Designing an antibody Fv against a phage tail assembly protein

Target, a phage tail assembly protein from Candidatus Hydrogenedentes (possibly a single domain): MEQENHAAAAARADSGDRKTFTLDRPYRLATGVMLEQVTVRRAKVRDMKIAQARGNGTAEMELAMISICSDPPITPEDLDEMDFKDYLAIQGFFR

Starting Fv, heavy-chain and light-chain variable domains: VH: EVQLVESGGGLVQPGGSLRLSCAASGYTFSDYFIHWVRQAPGKGLEWIGGIFPGLDMIIFSPKFKGRFTISADTSKNTAYLQMNSLRAEDTAVYYCARRQFFVAFDYWGQGTLVTVSS VL: DIQMTQSPSSLSASVGDRVTITCRASSSVRLFYLHWYQQKPGKAPKLLIYSARVLQSGVPSRFSGSRSGTDFTLTISSLQPEDFATYYCQQRYSGWTFGQGTKVEIK

Predicted complex (target, then binder):
Amino acid sequence: MEQENHAAAAARADSGDRKTFTLDRPYRLATGVMLEQVTVRRAKVRDMKIAQARGNGTAEMELAMISICSDPPITPEDLDEMDFKDYLAIQGFFR
Amino acid sequence: EVQLVESGGGLVQPGGSLRLSCAASGYTFSDYFIHWVRQAPGKGLEWIGGIFPGLDMIIFSPKFKGRFTISADTSKNTAYLQMNSLRAEDTAVYYCARRQFFVAFDYWGQGTLVTVSS
Amino acid sequence: DIQMTQSPSSLSASVGDRVTITCRASSSVRLFYLHWYQQKPGKAPKLLIYSARVLQSGVPSRFSGSRSGTDFTLTISSLQPEDFATYYCQQRYSGWTFGQGTKVEIK
């Protein structure tokens, strides 16, 4: 029962140009909310232009791009606290 | 196989100009940054700037902005470094290097020597 | 921009030695935007490690990277003849700066 519900949720989350990542190391955001899953979508040209305004060609731009494309939104500061392997998996989606 | 080949280096007098080319092959040119990095004889590496051709996104070290410009021609899979008002301290081997978002320079060209001398 | 100070500037070692090279960042470098390159005389740099810890494809497992605070370390567990080279760290979190290099020479 519970595993079927997990599988169904995972299948829905990976439809088309979106992907849901279940974190190996869930953690608490600055707001106090526990982050267990992140859904990311493919970046569009307008997302890149918005990110570029925050830090042209820098790490700030790349963090902003993930922030813009993530649901729930994750601030760059909160991304700094994410487990390294979870972060690598998520950033790999944009490559 | 991924290859980057720089060309256009040579001897130039102070105040002169040179255009360097970085011909890329073996991958989708518009999907990667091309950066320029230089190395003066016996010295370390110094970043100049880069371009993401797919979005015509250009980034520069403040040190070189104004004297150098970066461009790309996607029909030729080639990036360019235009260097103006050259000085003796610009003498260096100039490399182009590729990277994706989030990662480092994974492929480098062999370099092209620029000598600025009277 | 964040400056990277490498230590030592040079070292002499024998084949089989454990070699450690450190880069210290002038301020915090977030999310391991620190990379390591190897350069042999007359050749272009070659990527060894990206994101502080991730081995580039084709790089032998004797190379490893780590971070403690603002200190980033490259380790060669058992030095081989082909490892005599100059090593550079590079950060790209704030600006794009290389360390000054560490030359590893034959003892």

The site was largely helical. It offered a hydrophobic surface that included Met48, Met61, Met65, Ile66, Phe84 and Phe94, alongside acidic Glu60, Glu62 and Asp80, with Asn56, Gly57 and Arg95 in loops. Residues are numbered sequentially along each chain, and those without a heavy-chain or light-chain label belong to the target. All structures and binding outcomes here were computed, not measured. Each mutant was built on and compared with the baseline, the best design up to that point.

1. Heavy-chain Gln100Glu left the modelled interaction about the same. Heavy-chain Gln100, in CDR-H3, had packed against Arg95, and glutamate kept that contact while adding a salt bridge. The cost of stripping water from the charges may have cancelled the benefit of pairing them. The edit was not kept.

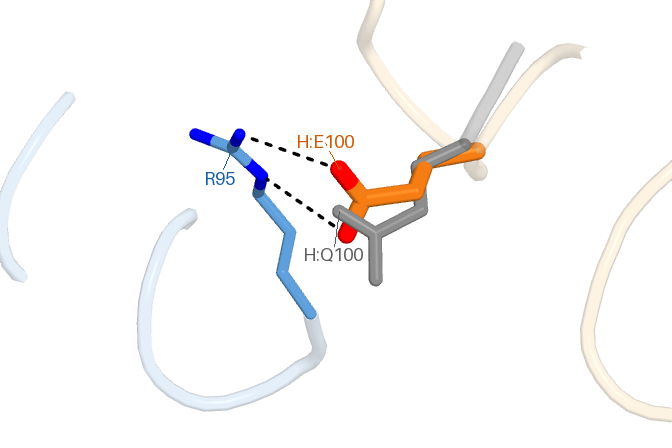
Heavy-chain Gln100Glu beside Arg95, with the old side chain gray, the new one orange and target residues blue. Dashes in these pictures mark polar contacts in a single prediction; the description keeps to bonds found in a majority of the models.

2. Light-chain Tyr33Phe made the modelled interaction much stronger and became the baseline. The CDR-L1 tyrosine had rested on Ala59 and hydrogen-bonded to Tyr87. Phenylalanine gave up that bond but reached Leu63 as well as Ala59, while the light-chain Leu31 backbone bonded to Tyr87 instead. Removing the hydroxyl probably let the loop settle better against this nonpolar patch.

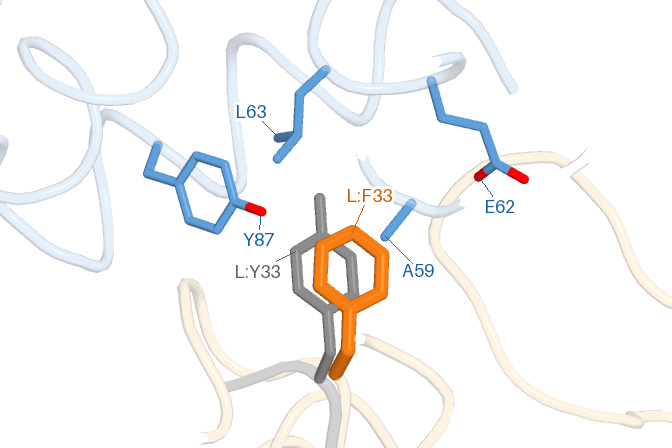
Light-chain Tyr33Phe with Ala59, Glu62, Leu63 and Tyr87.

3. With heavy-chain Phe52Leu + heavy-chain Phe102Gln + light-chain Arg30Ser, the modelled interaction became far weaker. No reliable binding arrangement emerged, and the baseline stood. Heavy-chain Phe52 had covered Met48, heavy-chain Phe102 had lain against Glu62, Leu63, Ile66, Gln91 and Phe94, and light-chain Arg30 had paired with Glu77 and Asp80. A polar amide seemed a poor substitute for a ring among hydrophobic residues, but any of the edits could have contributed.

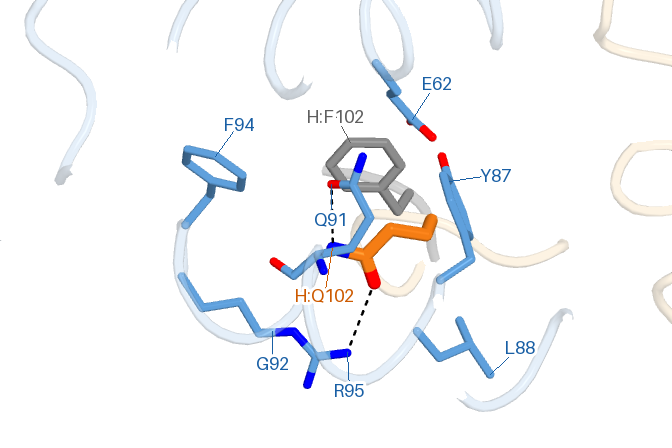
Heavy-chain Phe102Gln among target residues including Glu62, Gln91 and Phe94.

4. Heavy-chain Phe101Tyr + light-chain Phe32Leu also weakened the modelled interaction sharply and was discarded. The heavy-chain ring had packed on Met48, Met61, Glu62 and Met65, and the light-chain ring on Phe84 and Tyr87. The mutant could not be placed with confidence. A hydroxyl may have been unwelcome among the methionines, although the leucine's effect could not be separated.

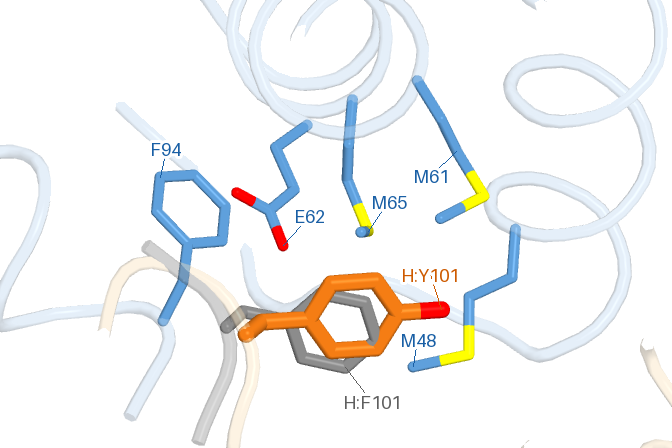
Heavy-chain Phe101Tyr with Met48, Met61, Glu62, Met65 and Phe94.

5. Heavy-chain Phe52Val + light-chain Arg92Leu gave a much weaker modelled interaction, so neither edit was kept. The short valine in CDR-H2 no longer reached Met48. In CDR-L3, leucine only grazed Ala59, where arginine had formed a salt bridge with Glu62. Lost nonpolar cover and a lost partner for that carboxylate were both plausible causes.

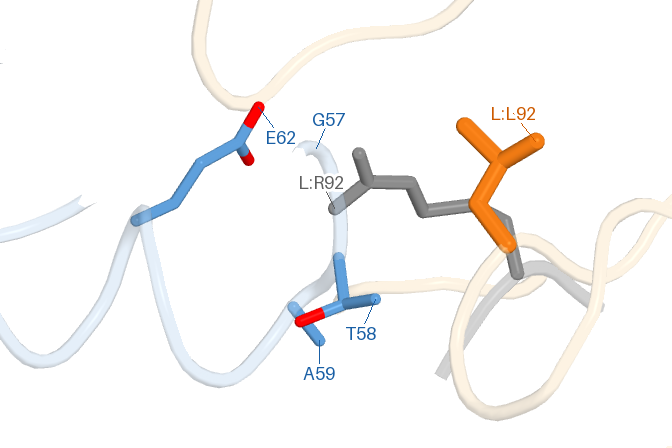
Light-chain Arg92Leu near Gly57, Thr58, Ala59 and Glu62.

6. After heavy-chain Gln100Glu + heavy-chain Val103Asp + light-chain Arg53Phe, the modelled interaction was far weaker, and the baseline stayed. Both heavy-chain residues had packed on Arg95 and the light-chain arginine on Phe84, but the mutant had no dependable pose. Since the glutamate alone had been neutral, suspicion fell on the other edits or the combination. Extra negative charge in CDR-H3 might have repelled Glu62.

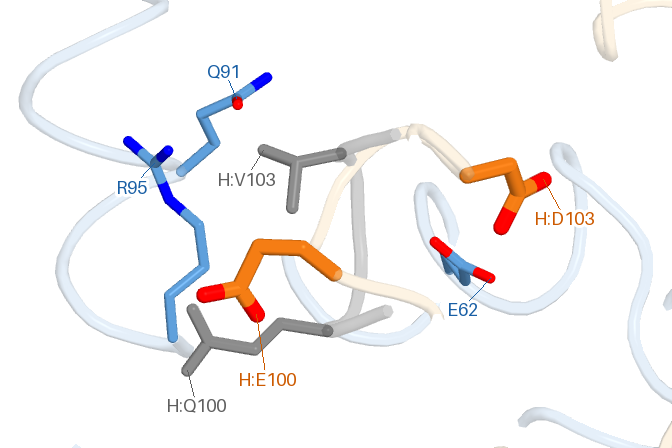
Heavy-chain Val103Asp + heavy-chain Gln100Glu, laid onto the earlier design's pose, with Glu62, Gln91 and Arg95.

7. Heavy-chain Met57Tyr + heavy-chain Ile58Pro made little difference to the modelled interaction and was not adopted. The methionine had touched Gln52, Asn56 and Met61, whereas tyrosine packed only on Gln52 and added a backbone hydrogen bond to it. Proline, which has no backbone NH, lost the isoleucine's backbone bond to Asn56. Gains and losses in CDR-H2 may have balanced.

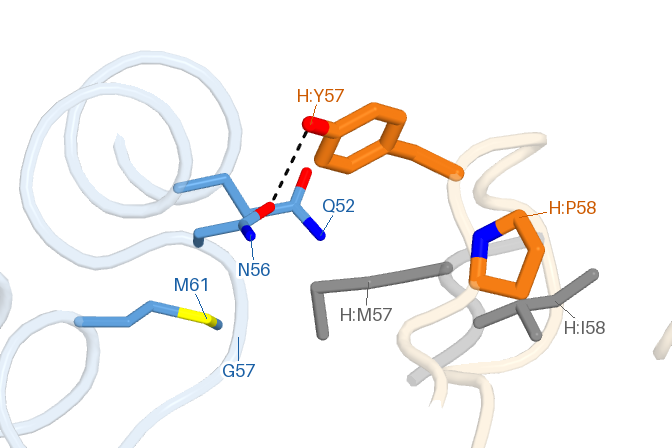
Heavy-chain Met57Tyr + heavy-chain Ile58Pro with Gln52, Asn56, Gly57 and Met61.

8. The modelled interaction got weaker with light-chain Arg30Leu + light-chain Tyr93Phe, which was set aside. Leucine could lean on Asp80 but could not replace the arginine's salt bridges to Glu77 and Asp80 or its bond to the Pro76 backbone. Phenylalanine lost the tyrosine's hydrogen bond to Glu60 and scarcely met Ala59. Leaving the acidic patch without its positive partner was a likely cost.

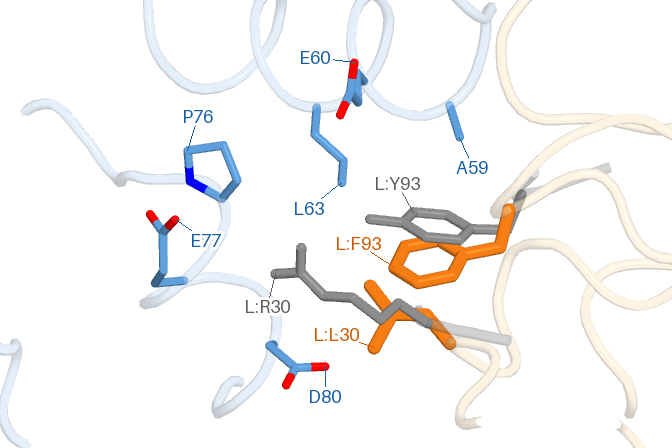
Light-chain Arg30Leu + light-chain Tyr93Phe near Ala59, Glu60, Pro76, Glu77 and Asp80.

9. Heavy-chain Leu55Ile + heavy-chain Arg99Phe + heavy-chain Phe101Leu weakened the modelled interaction, leaving the baseline in place. Isoleucine kept Met48 and exchanged Val45 for Lys49. The new phenylalanine packed on Thr58, with no means of replacing the arginine's salt bridge to Glu62. Leucine held Met61 and Glu62 but lost Met48 and Met65. The CDR-H3 losses looked the likelier explanation.

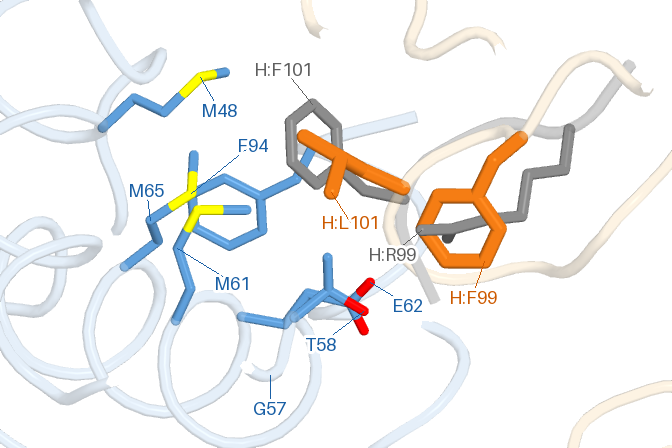
Heavy-chain Phe101Leu + heavy-chain Arg99Phe with Met48, Thr58, Met61, Glu62 and Met65.

10. Heavy-chain Phe101Leu + light-chain Phe32Gln yielded a weaker modelled interaction and was dropped. This time leucine retained Met48, Glu62 and Met65 but missed Met61. Glutamine kept Tyr87 and lost Phe84, while neighbouring light-chain Leu31 moved from Leu63, Leu79 and Asp80 to Phe84. Leucine again seemed too small to span the methionines, though it had not been tested alone.

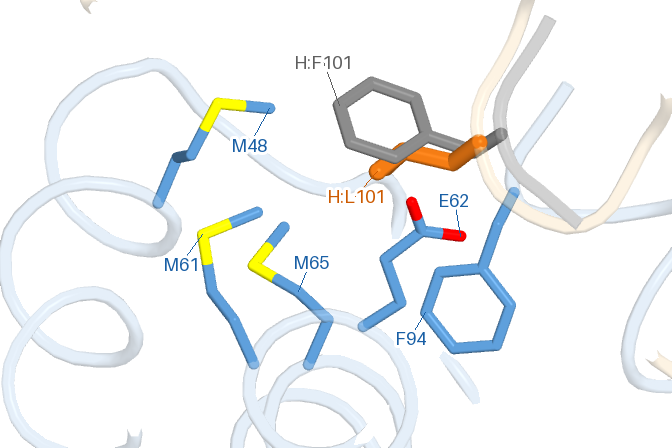
Heavy-chain Phe101Leu with Met48, Met61, Glu62, Met65 and Phe94.

11. Heavy-chain Leu55Ile + light-chain Trp96Tyr strengthened the modelled interaction, and both edits entered the baseline. Isoleucine packed on Val45 and Met48 just as leucine had. The CDR-L3 tryptophan had only brushed Gly57, whereas tyrosine hydrogen-bonded to its backbone, which a glycine leaves accessible. That bond may have helped, but so may the isoleucine's different shape.

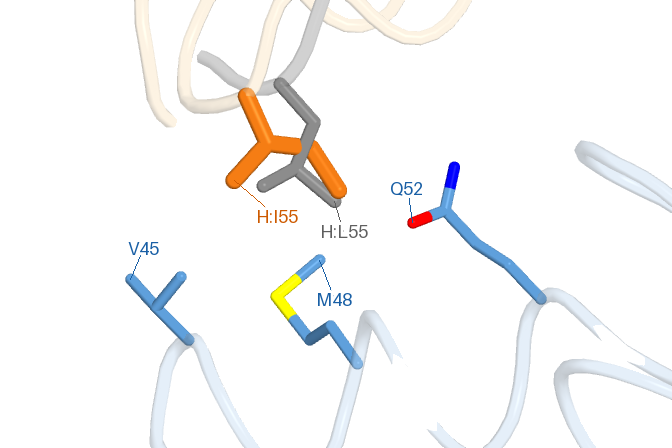
Heavy-chain Leu55Ile with Val45, Met48 and Gln52.

12. Light-chain Arg30Val + light-chain Phe32Ser left the modelled interaction much weaker and was rejected. Valine made only glancing contact with Asp80, and the salt bridges to Glu77 and Asp80 vanished. Serine packed on and hydrogen-bonded to Tyr87 but lost Phe84. Light-chain Leu31 also left Leu63, Pro76 and Leu79, suggesting that CDR-L1 had loosened its hold.

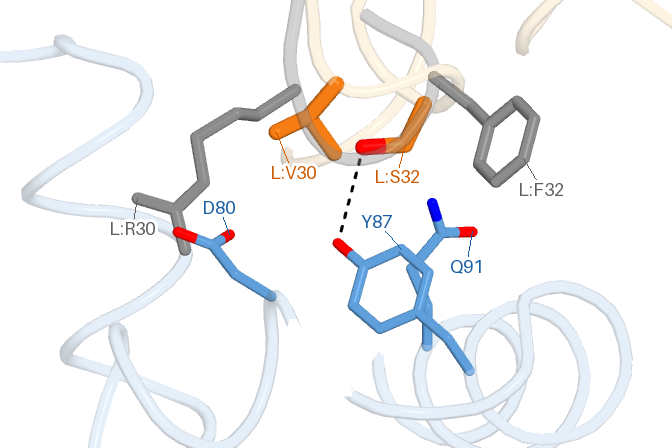
Light-chain Phe32Ser + light-chain Arg30Val with Asp80, Tyr87 and Gln91, the old binder laid onto the new pose.

13. Under light-chain Arg30Tyr + light-chain Leu31Pro, the modelled interaction weakened greatly, and the baseline held. Tyrosine packed on Leu63 and Asp80 but lacked the arginine's charge. The leucine had nestled among Leu63, Pro76, Leu79, Asp80 and Tyr87, with a backbone bond to Tyr87. Proline, unable to donate such a bond, hardly reached Asp80. Both charge pairing and loop fit probably suffered.

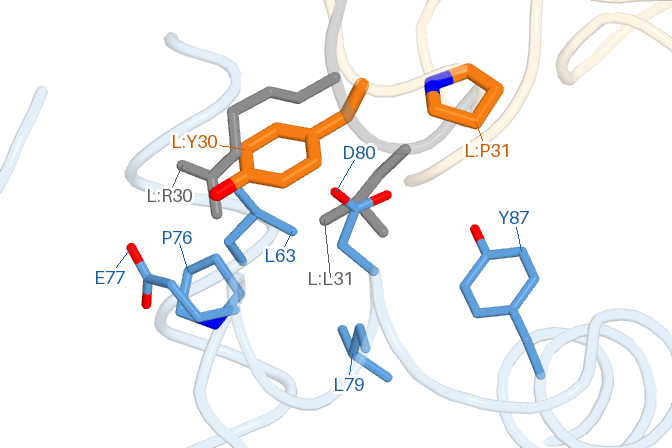
Light-chain Arg30Tyr + light-chain Leu31Pro with Leu63, Pro76, Glu77, Leu79, Asp80 and Tyr87.

14. Light-chain Phe32Gln + light-chain Arg53Ile + light-chain Tyr93Asp produced a stronger modelled interaction and became the baseline. Glutamine preserved the ring's contacts with Phe84 and Tyr87. Isoleucine, in CDR-L2, added Leu88 to the arginine's contact with Phe84, a sensible match for a hydrophobic helix face. Aspartate lost the packing on Ala59 and sat near the like charge of Glu60, so its contacts did not explain the gain. Elsewhere, heavy-chain Ile55 moved from Val45 and Met48 to Lys49. No single edit could be credited.

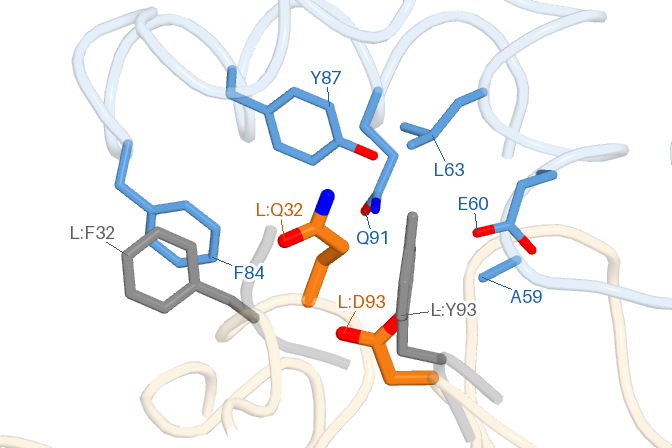
Light-chain Phe32Gln + light-chain Tyr93Asp near Ala59, Glu60, Phe84 and Tyr87.

15. Heavy-chain Arg99Met + light-chain Arg30Phe made the modelled interaction far weaker and was not retained. The heavy-chain arginine had paired with Glu62, and the light-chain arginine, in this baseline, with Glu60 and Asp80. Neither replacement made lasting contact, and the Fv shifted on the target. These salt bridges had probably helped to fix its orientation.

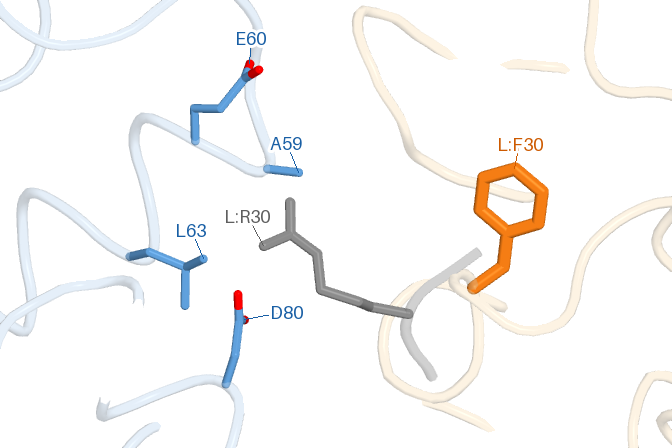
Light-chain Arg30Phe with Ala59, Glu60, Leu63 and Asp80.

16. A weaker modelled interaction followed heavy-chain Ile55Ser + heavy-chain Met57Leu + light-chain Tyr96Leu, so the baseline remained. Serine gave up the isoleucine's packing on Lys49 and Gln52 and just skimmed Met48. The heavy-chain leucine kept Asn56 and Met61 but lost Gln52, and the light-chain leucine lost the bond to Gly57. Thinner coverage of this helix and loop could account for the decline.

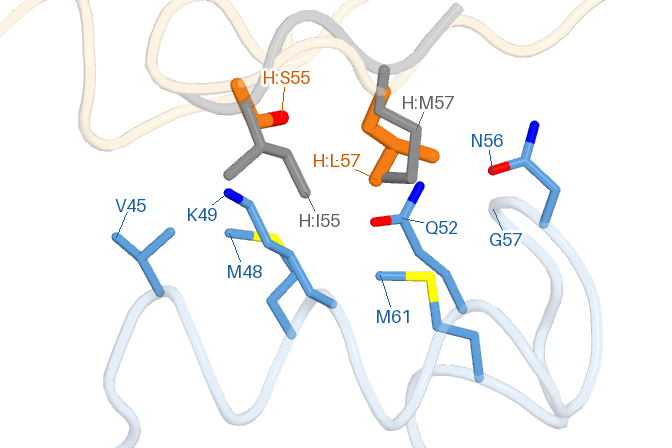
Heavy-chain Met57Leu + heavy-chain Ile55Ser near Met48, Lys49, Gln52, Asn56 and Met61.

17. Heavy-chain Arg99Lys + light-chain Arg92Tyr + light-chain Tyr96Trp kept the modelled interaction roughly level and did not displace the baseline. Lysine preserved the salt bridge to Glu62. The new tyrosine replaced the other arginine's salt bridge with a hydrogen bond to Glu62 and packed on it and Ala59. Tryptophan lost the Gly57 bond, while light-chain Tyr50 gained one to Arg95. Apparently Glu62 accepted different polar partners, and the Gly57 bond was dispensable in this setting.

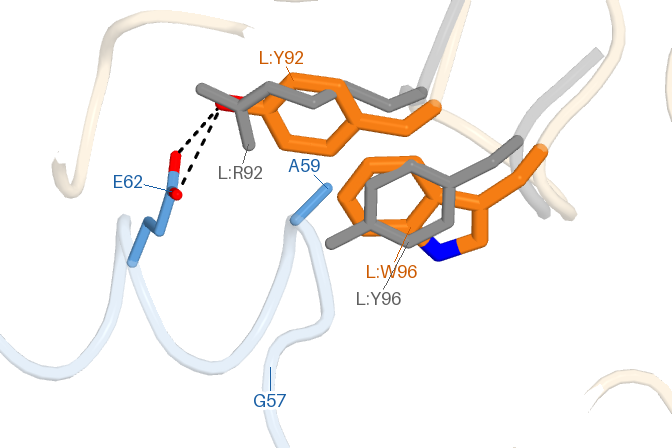
Light-chain Arg92Tyr + light-chain Tyr96Trp with Gly57, Ala59 and Glu62.

18. With heavy-chain Phe102Tyr, the modelled interaction was essentially unchanged, and the edit was not kept. Tyrosine retained the backbone bond to Glu62 and the packing on Glu62, Ile66, Gln91 and Phe94. It gained a hydrogen bond to the Glu62 backbone but lost Met65, which may have been an even trade.

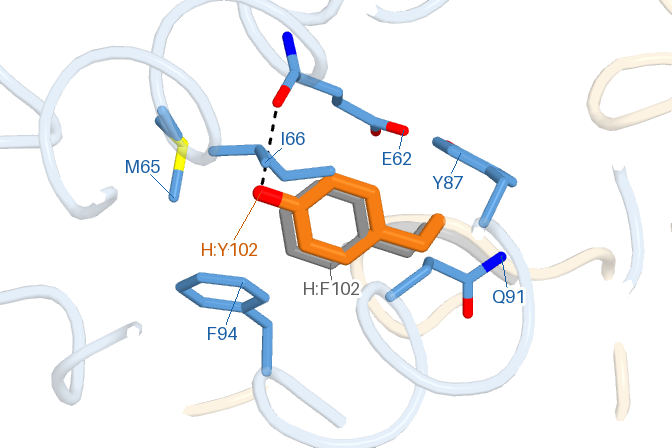
Heavy-chain Phe102Tyr with Glu62, Met65, Ile66, Tyr87, Gln91 and Phe94.

The best design overall was mutant 14, whose modelled interaction was far stronger than the starting Fv's and whose interface was confidently predicted. It carried heavy-chain Leu55Ile and light-chain Phe32Gln + Tyr33Phe + Arg53Ile + Tyr93Asp + Trp96Tyr.

Final sequence: VH: EVQLVESGGGLVQPGGSLRLSCAASGYTFSDYFIHWVRQAPGKGLEWIGGIFPGIDMIIFSPKFKGRFTISADTSKNTAYLQMNSLRAEDTAVYYCARRQFFVAFDYWGQGTLVTVSS VL: DIQMTQSPSSLSASVGDRVTITCRASSSVRLQFLHWYQQKPGKAPKLLIYSAIVLQSGVPSRFSGSRSGTDFTLTISSLQPEDFATYYCQQRDSGYTFGQGTKVEIK

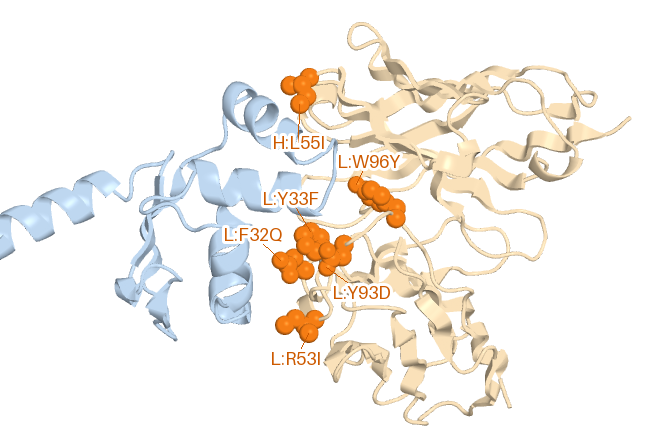
The final complex, with the target pale blue, the binder pale orange and side chains that differ from the start as orange spheres.

At the centre, the predictions favored aromatic rings: phenylalanine at heavy-chain 101 against the methionines, and phenylalanine or tyrosine at heavy-chain 102 against Ile66 and Phe94. Around them, they favored arginine at light-chain 30 for the acidic patch at Asp80, and, for Glu62, a positive charge at heavy-chain 99 with arginine or tyrosine at light-chain 92. The clearest single preference was phenylalanine over tyrosine at light-chain 33. With less certainty, they favored hydrophobic bulk at heavy-chain 52 and 55, leucine at light-chain 31, and isoleucine at light-chain 53 facing Phe84 and Leu88.

The predictions went against stripping the charge from light-chain 30 or heavy-chain 99, shrinking the central rings, and putting proline at light-chain 31, although each was tested only alongside other edits. Simply adding a salt bridge or hydrogen bond from CDR-H3 brought no predicted gain.